The binder covers a largely nonpolar patch of the transcriptional regulatory protein CseB, formed by the face of one helix, the start of another and the loops beside them, with charged residues around the rim. This binder is a nanobody, numbered sequentially along its chain rather than by an antibody scheme.

Target: MAEHTHVLFVEDDDVIREATQLALERDGFEVTAMPDGLSGLEAFRTNRPDIALLDVMVPGLDGVSLCRRIRDESTVPVIMLSARADSIDVVLGLEAGADDYVTKPFDGAVLVARIRAVLRRFGHASGPGSAAPAAEQDQSPDGGVLSFGDLEIDTEGMEVRRGGEPVALTPTEMRLLLEFSSAPGTVLSRDKLLERVWDYGWGGDTRVVDVHVQRLRTKVGQDRIETVRGFGYKLKA

Starting nanobody: QLQLVESGGGLVQAGGSMRLSCAASRNIDSFNVGWHRQAPGKQRELVAKIEGGSIYYADSVKGRFTISRDNTKNTVYLQMNSLKVEDTAVYYCAAYYSWLGLDYWGQGTQVTVSS

Modelled complex:
């Protein structure tokens, strides 16, 4: 959905809400802007957006709670908007299912880059980078189905199953899983994962990685992704 | 609409201290904030700002002035120590959001430093 990307934007400040809507529309987005969490939830249900931008501090249903409600019904990408990077609400928003966060006041180029990164499509070149996992697959059942115990990852169908049952992953969780599965047994640093999954430059907030790894563990198996203290994470081969 | 009201100015002897306050009419957590000053016959100049979590001070006040904010009170402060006659000016509080083109200013408070 390139040029008609629909953004749900929830912000209680009337001036910031209107100005942000206009700025995003100038960048080619279709924007639904709501002043509170309950109207945001209603708008989400009435006309499903491609992505939600949720201010943490909004009246009624707050942004973290709204994110959780959206996750109860969907894997639609969510970016939390926070006045402070050191706020516990950033961590709580990520734990509630947000894909990323941006601090206010935002730089417009940064916000748009974060939206584009989260909405990045999985093509037939799915997974960043490395050759096919085994590399010998020019012939293989390049169906792209990878298996790790009872976890099956269909990289062409973009489906994940655990013990035969479907596992619903957000786009960011899927991208993270594909990074691990492209190099099983290899330790991936937090900075590498930030760059590959979130398109961050140097010095990004590694808490985003830590929270997403824990979310992924709860969905695909607590023992499947190992913490290598001081170095990063790896998918057990 | 955001309104900013400065207070705390007045007359102080050189070497003294003074704390300026800037009360916002509503939540300003989403804004960058700063203090500017304008001495008689001079252009308004930046004194200090909190922008994206970073704090900047003009060279003329570095080490003597401290900007801070209290989000629970929607208030911005400027603590001014070791005041000099050259610090005499009207001090203005600002809240701004550059990408969105939003700028709000107070009406200013006079600080006069006597020798």
């Amino acid at each position: 959905m390139a040029e008609h990307t629909h953004v749900l934007f929830v912000e209680d400040d009337d001036v910031i809400r209107e100005a942000t809507q206009l700025a995003l529309e100038r960048d080619g987005f279709e924007v639904t802007a709501m002043p509170d969490g309950l109207s945001g939830l209603e708008a989400f249900r009435t006309n499903r957006p491609d992505i939600a931008l949720l201010d943490v501090m909004v009246p009624g249903l707050d942004g973290v709670s709204l994110c959780r409600r959206i996750r109860d019904e969907s894997t639609v990408p969510v970016i939390m908007l926070s006045a402070r990077a050191d706020s516990i609400d950033v961590v709580l928003g990520l734990e509630a299912g947000a894909d990323d966060y941006v601090t206010k006041p935002f730089d417009g180029a940064v916000l748009v880059a974060r939206i584009r990164a989260v909405l990045r499509r999985f093509g037939h070149a799915s997974g960043p980078g490395s050759a096919a996992p085994a590399a010998e697959q020019d012939q293989s059942p390049d169906g792209g189905v990878l298996s790790f115990g009872d976890l099956e990852i269909d990289t062409e169908g973009m489906e994940v199953r655990r013990g035969g049952e479907p596992v619903a992953l957000t786009p960011t969780e899927m991208r993270l899983l594909l990074e691990f599965s492209s190099a099983p047994g290899t330790v991936l640093s937090r900075d590498k994962l930030l760059e590959r999954v979130w398109d961050y430059g140097w010095g990004g907030d590694t808490r985003v990685v830590d929270v997403h790894v824990q979310r992924l563990r709860t969905k695909v198996g607590q023992d499947r992704i190992e913490t290598v203290r001081g170095f990063g994470y790896k998918l057990k081969a | 609409q955001l309104q900013l009201v400065e207070s705390g100015g007045g007359l102080v002897q050189a070497g003294g201290s003074m704390r300026l306050s800037c009360a916002a009419s509503r939540n300003i957590d989403s804004f960058n904030v700063g203090w500017h000053r304008q001495a008689p016959g001079k252009q308004r100049e930046l004194v200090a700002k909190i922008e994206g979590g970073s704090i900047y001070y003009a060279d003329s006040v570095k080490g003597r002035f401290t900007i801070s904010r209290d989000n629970t009170k929607n208030t911005v402060y400027l603590q001014m120590n070791s005041l000099k006659v050259e610090d005499t000016a009207v001090y203005y509080c600002a809240a701004y959001y550059s990408w969105l083109g939003l700028d709000y200013w107070g009406q200013g408070t006079q600080v006069t430093v006597s020798s």

All structures and effects described here come from computational prediction, not measurement.

At the start, the binder's CDR1 loop pairs R26 with target D13 and sets S30, F31 and N32 against target K104, I16 and P105, respectively. In CDR3, binder Y97, W99, L100 and L102 cover the target helix from V15 to A23 and the stretch from P105 to L111. Each variant is compared with the baseline, the best design so far.

## W99Y and L100A

What happens when CDR3 takes W99Y and L100A? The pair is predicted to improve binding, and both mutations enter the baseline. Binder W99 lay against target A23, F106, G108 and L111. The tyrosine keeps A23 and G108, adds T20 and L24, and hydrogen-bonds to D27 and the backbone of A23 and L24. Binder A100 retains target A19 but gives up the leucine's I16 and T20. The new hydrogen bonds plausibly outweigh the lost packing, though neither mutation is tested alone.

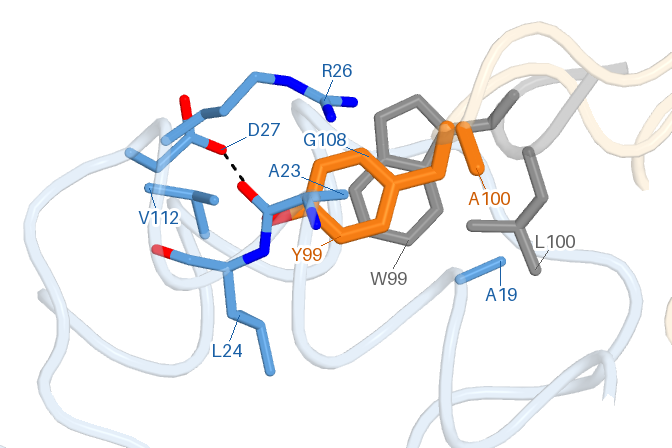
W99Y and L100A near target A19, A23, L24 and D27, with old side chains gray, new ones orange and target residues blue. Throughout, dashed lines are the polar contacts of just the one model drawn; some don't hold up in repeat predictions, and the text doesn't count them.

## S30R and F31L

How does CDR1 respond to S30R and F31L? They are predicted to impair binding severely. Both original residues rest on target I16, and the variant has no reliable placement. Arginine may be repelled by nearby target K104, or leucine may cover I16 less well than a ring.

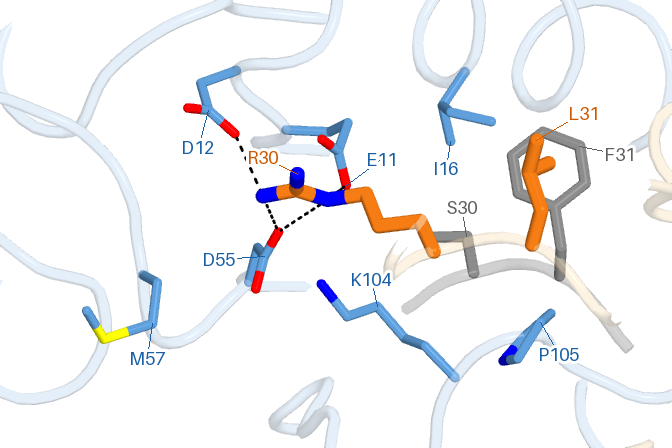
S30R and F31L near target E11, I16 and K104.

## S98T and Y99Q

What about S98T with Y99Q in CDR3? This variant is predicted to impair binding greatly, and its position on the target is uncertain. Binder S98 has no consistent contact, whereas Y99 both packs and hydrogen-bonds. Glutamine can form hydrogen bonds too, but may lack the ring's reach and flat surface.

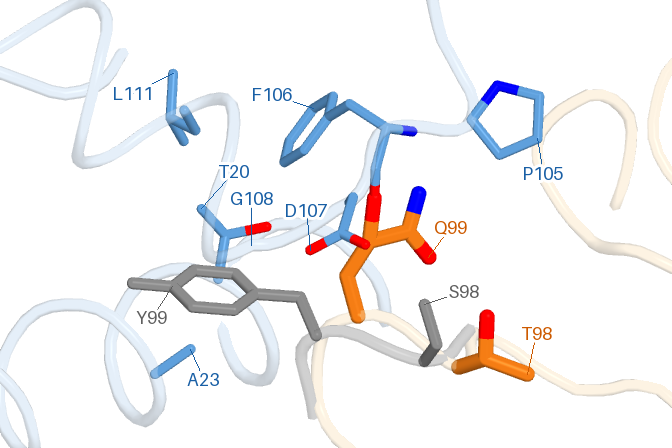
S98T and Y99Q near target T20, A23, F106 and G108.

## G52M and Y97R

What follows from G52M in CDR2 and Y97R in CDR3? Binding is predicted to be sharply impaired. Binder G52 only grazes target P105, while Y97 lies on I16 and hydrogen-bonds to T20. The new contacts cannot be trusted, but a charge beside nonpolar I16, or bulk in place of glycine, could be responsible.

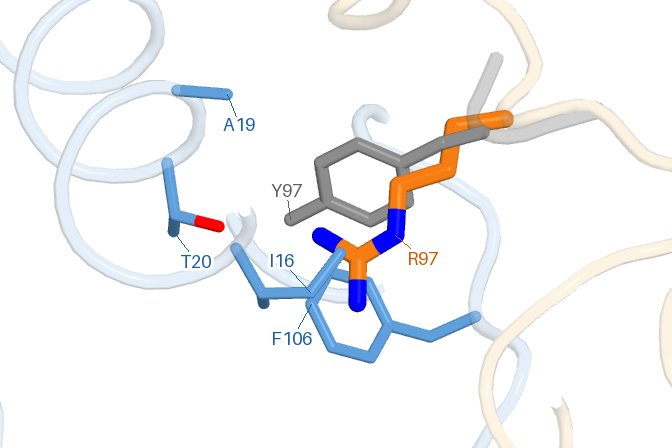
Y97R, overlaid on the baseline's pose, near target I16, A19, T20 and F106.

## N32Y and A100D

How do N32Y in CDR1 and A100D in CDR3 fare? Together they are predicted to impair binding heavily, leaving no dependable arrangement. Binder N32 sat against target P105, and A100 against A19. Tyrosine may crowd the first site, and aspartate would probably lose water at the second with nothing to offset its charge.

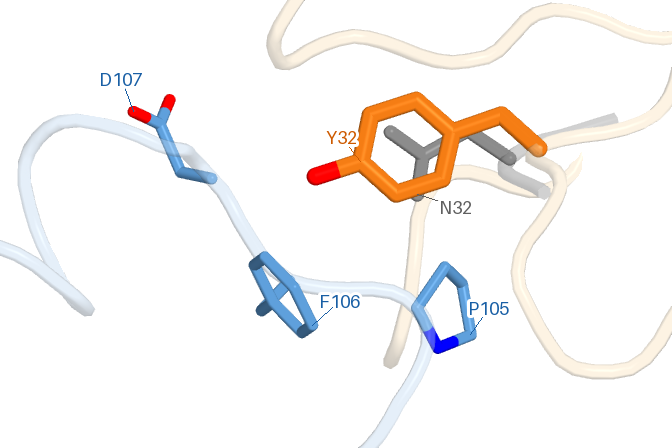
N32Y near target P105, F106 and D107.

## S30L and F31V

What if CDR1 receives two aliphatic residues, through S30L and F31V? The predicted result is greatly impaired binding. Serine and phenylalanine both touched target I16, and their replacements cannot be placed with confidence. Nonpolar character alone seems insufficient here, so shape probably matters.

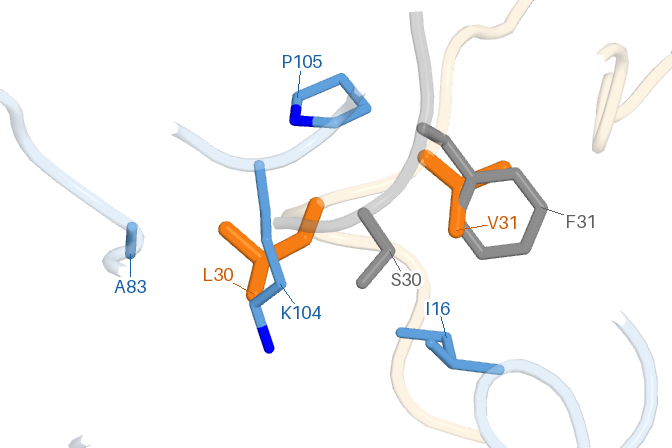
S30L and F31V near target I16, A83, K104 and P105.

## G52P and Y99R

Where do G52P and Y99R lead? They are predicted to impair binding strongly, with no clear docking position. Proline may distort CDR2 where glycine brushed target P105. Arginine could in principle pair with target D27, but may not reproduce the tyrosine's fit against A23 and L24.

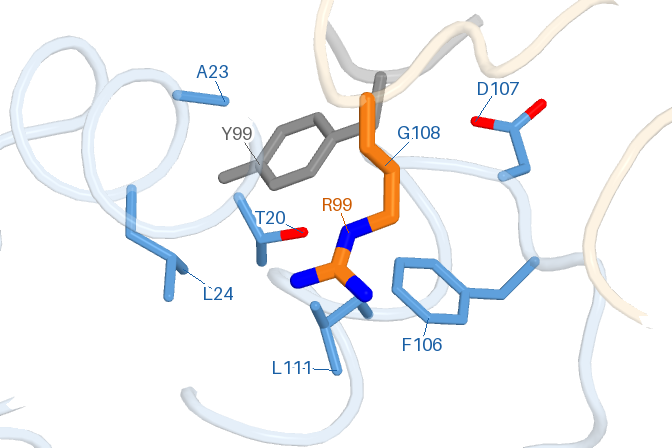
Y99R, overlaid on the baseline's pose, near target A23, L24, F106 and G108.

## F31Y and Y97F

What comes of adding a hydroxyl with F31Y and removing one with Y97F? This exchange is predicted to improve binding and becomes the baseline. Binder Y31 stays on target I16. Binder F97 also keeps I16, losing the hydrogen bond to T20 but gaining P105 and F106. Elsewhere, binder S30 moves from target I16 to a hydrogen bond with K104, and binder Y99 trades T20 for F106. The gain may reflect this resettling as much as either ring.

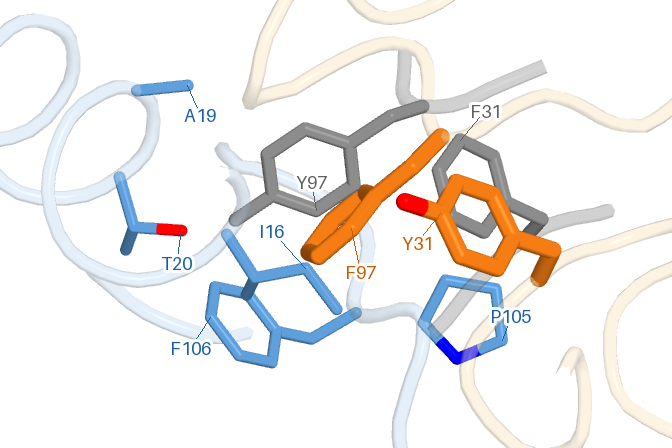
F31Y and Y97F near target I16, T20, P105 and F106.

## S30F and Y99M

How does this baseline take S30F and Y99M? They are predicted to impair binding by a wide margin. Binder F30 exchanges the serine's hydrogen bond to target K104 for packing on E11, I16, D55, K104 and F106. Binder M99 occupies the tyrosine's site without its hydrogen bonds. Salt bridges appear elsewhere, but binder F97 leaves target P105 and F106, and binder L102 leaves V15. The added contacts evidently do not make up for those lost.

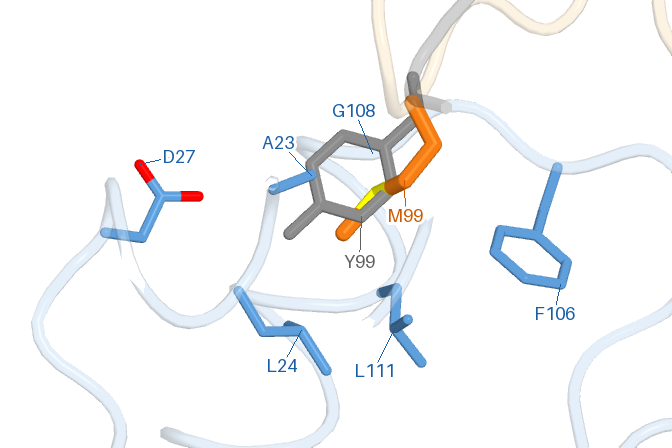
Y99M near target A23, L24, D27, F106 and L111.

## Y99W and D103T

What if Y99W restores the tryptophan, alongside D103T? The combination is predicted to impair binding. Binder position 103 has no lasting contact with either side chain. W99 packs more widely than tyrosine, adding target T20 and L111, but loses the hydrogen bonds to D27 and the A23 backbone. This suggests that polar anchoring matters more than ring size, although binder S30 also lets go of target K104, and D103T could act indirectly.

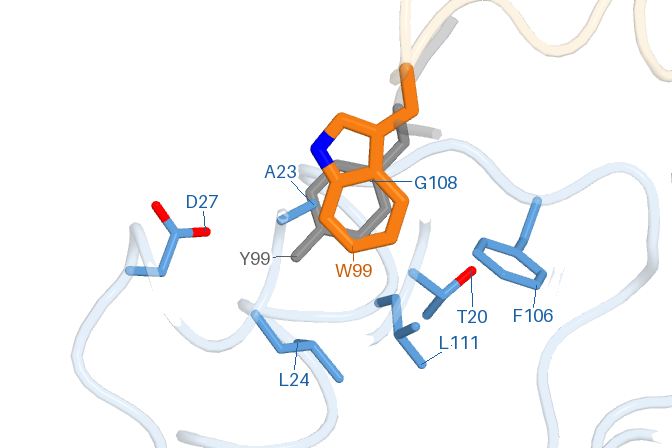
Y99W near target T20, A23, L24, D27 and L111.

## R26N and Y99P

What do R26N and Y99P do? Binding is predicted to be drastically impaired, and no convincing complex emerges. Neutral asparagine cannot replace the salt bridge from binder R26 to target D13. Proline lacks the hydroxyl that reached target D27 and may also bend CDR3.

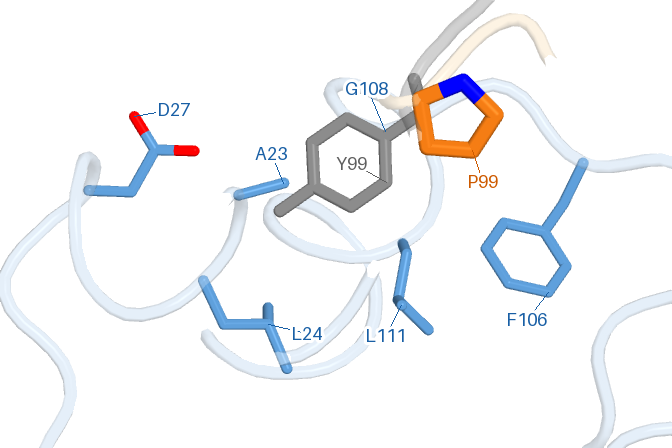
Y99P near target A23, L24, D27 and F106.

## D29V and F97N

What is the effect of D29V in CDR1 with F97N in CDR3? These mutations are predicted to improve binding, and both are carried forward. Binder D29 formed a salt bridge with target R84, whereas valine makes a nonpolar contact with A83. Binder N97 only skims target I16 and P105, where phenylalanine covered both and F106, and binder S30 returns to I16. Valine may suit this edge, but the contacts do not readily explain the gain.

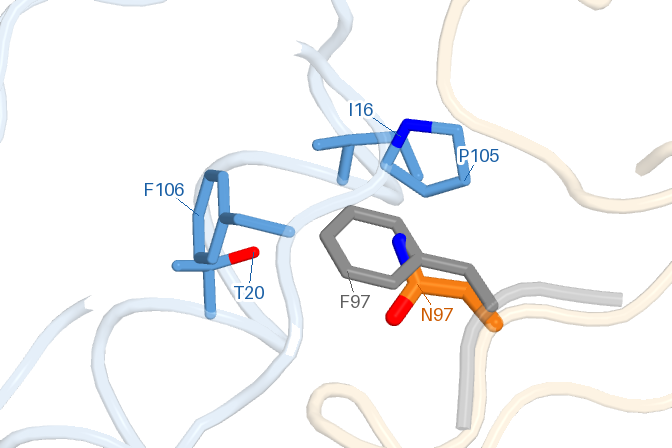
F97N near target I16, T20, P105 and F106.

## S30V and L102K

How do S30V and L102K compare with that baseline? They are predicted to impair binding severely, and the variant's placement is unreliable. Binder S30 touched target I16, and L102 lay over V15 and A19. Lysine would bring charge to that nonpolar helix face, while branched valine may fit poorly where serine sat.

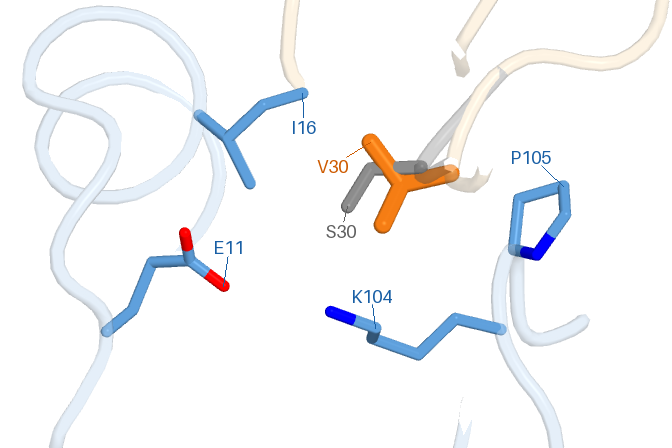
S30V, overlaid on the baseline's pose, near target E11, I16, K104 and P105.

## S30M and Y99I

What happens with S30M and Y99I? The pair is predicted to impair binding greatly, leaving the new contacts unresolved. Methionine may be too large for the serine's place by target I16, and the isoleucine side chain cannot hydrogen-bond to target D27 or the helix backbone as tyrosine does.

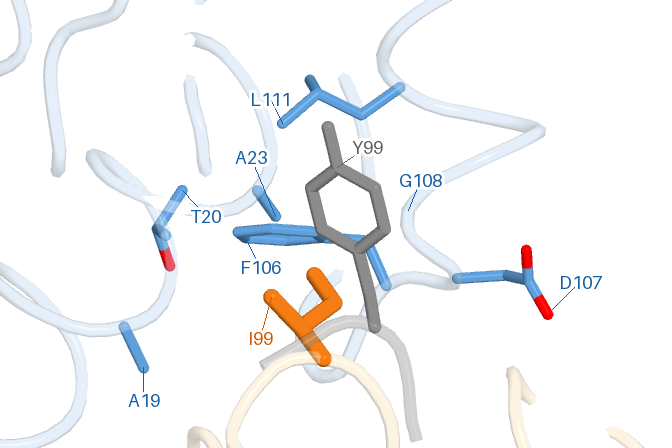
Y99I near target T20, A23, F106 and G108.

## Y99F and L102D

What results from Y99F and L102D in CDR3? Predicted binding is strongly impaired, with no trustworthy structure for the complex. Phenylalanine keeps the ring but drops the hydroxyl facing target D27, and aspartate puts a charge where leucine covered target V15 and A19. Either could account for the loss.

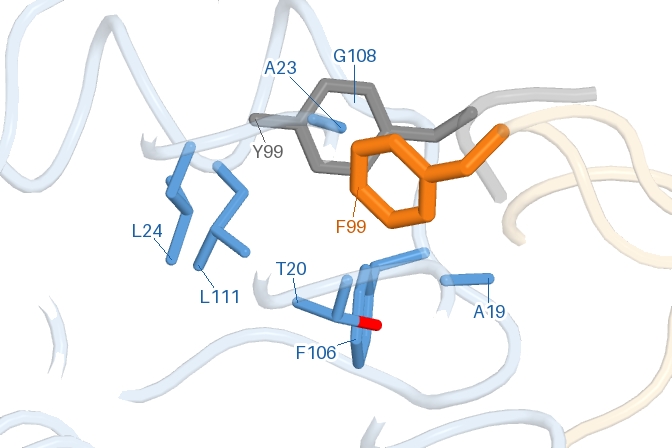
Y99F near target A23, L24, F106 and G108.

## The resulting design

The best design overall carries D29V, F31Y, Y97N, W99Y and L100A relative to the start, and together these are predicted to improve binding greatly.

Final nanobody: QLQLVESGGGLVQAGGSMRLSCAASRNIVSYNVGWHRQAPGKQRELVAKIEGGSIYYADSVKGRFTISRDNTKNTVYLQMNSLKVEDTAVYYCAAYNSYAGLDYWGQGTQVTVSS

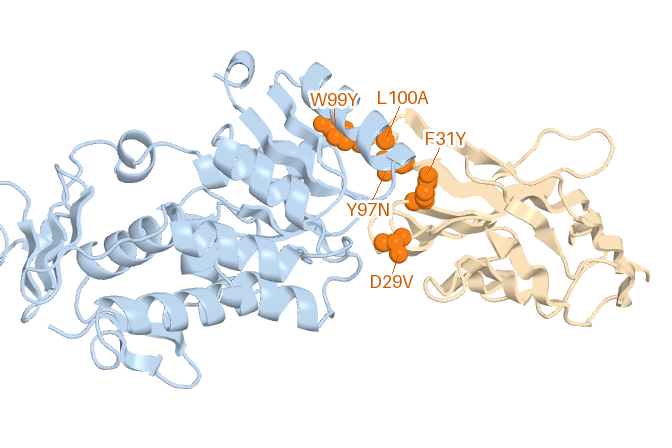
The whole final complex, with the target pale blue, the binder pale orange and side chains that differ from the start as orange spheres.

The predictions favor a tyrosine at binder position 99, with its ring against target A23, L24, F106 and G108 and its hydroxyl able to reach D27 and the helix backbone. Every variant that replaces it fares worse, though each carries a second mutation. Along target V15 and A19, the favored designs keep nonpolar side chains, alanine at binder position 100 and leucine at 102.

In CDR1, they favor arginine at 26 facing target D13 and D14, valine at 29 on A83, a small serine at 30 and an aromatic ring at 31 over I16, and asparagine at 32 on P105. Binder position 97 need not be aromatic, at least alongside V29. As far as paired mutations can show, the things to avoid are larger residues at 30 or 32, aliphatic ones at 31, replacing the glycine at 52, and charge at 97, 100 or 102.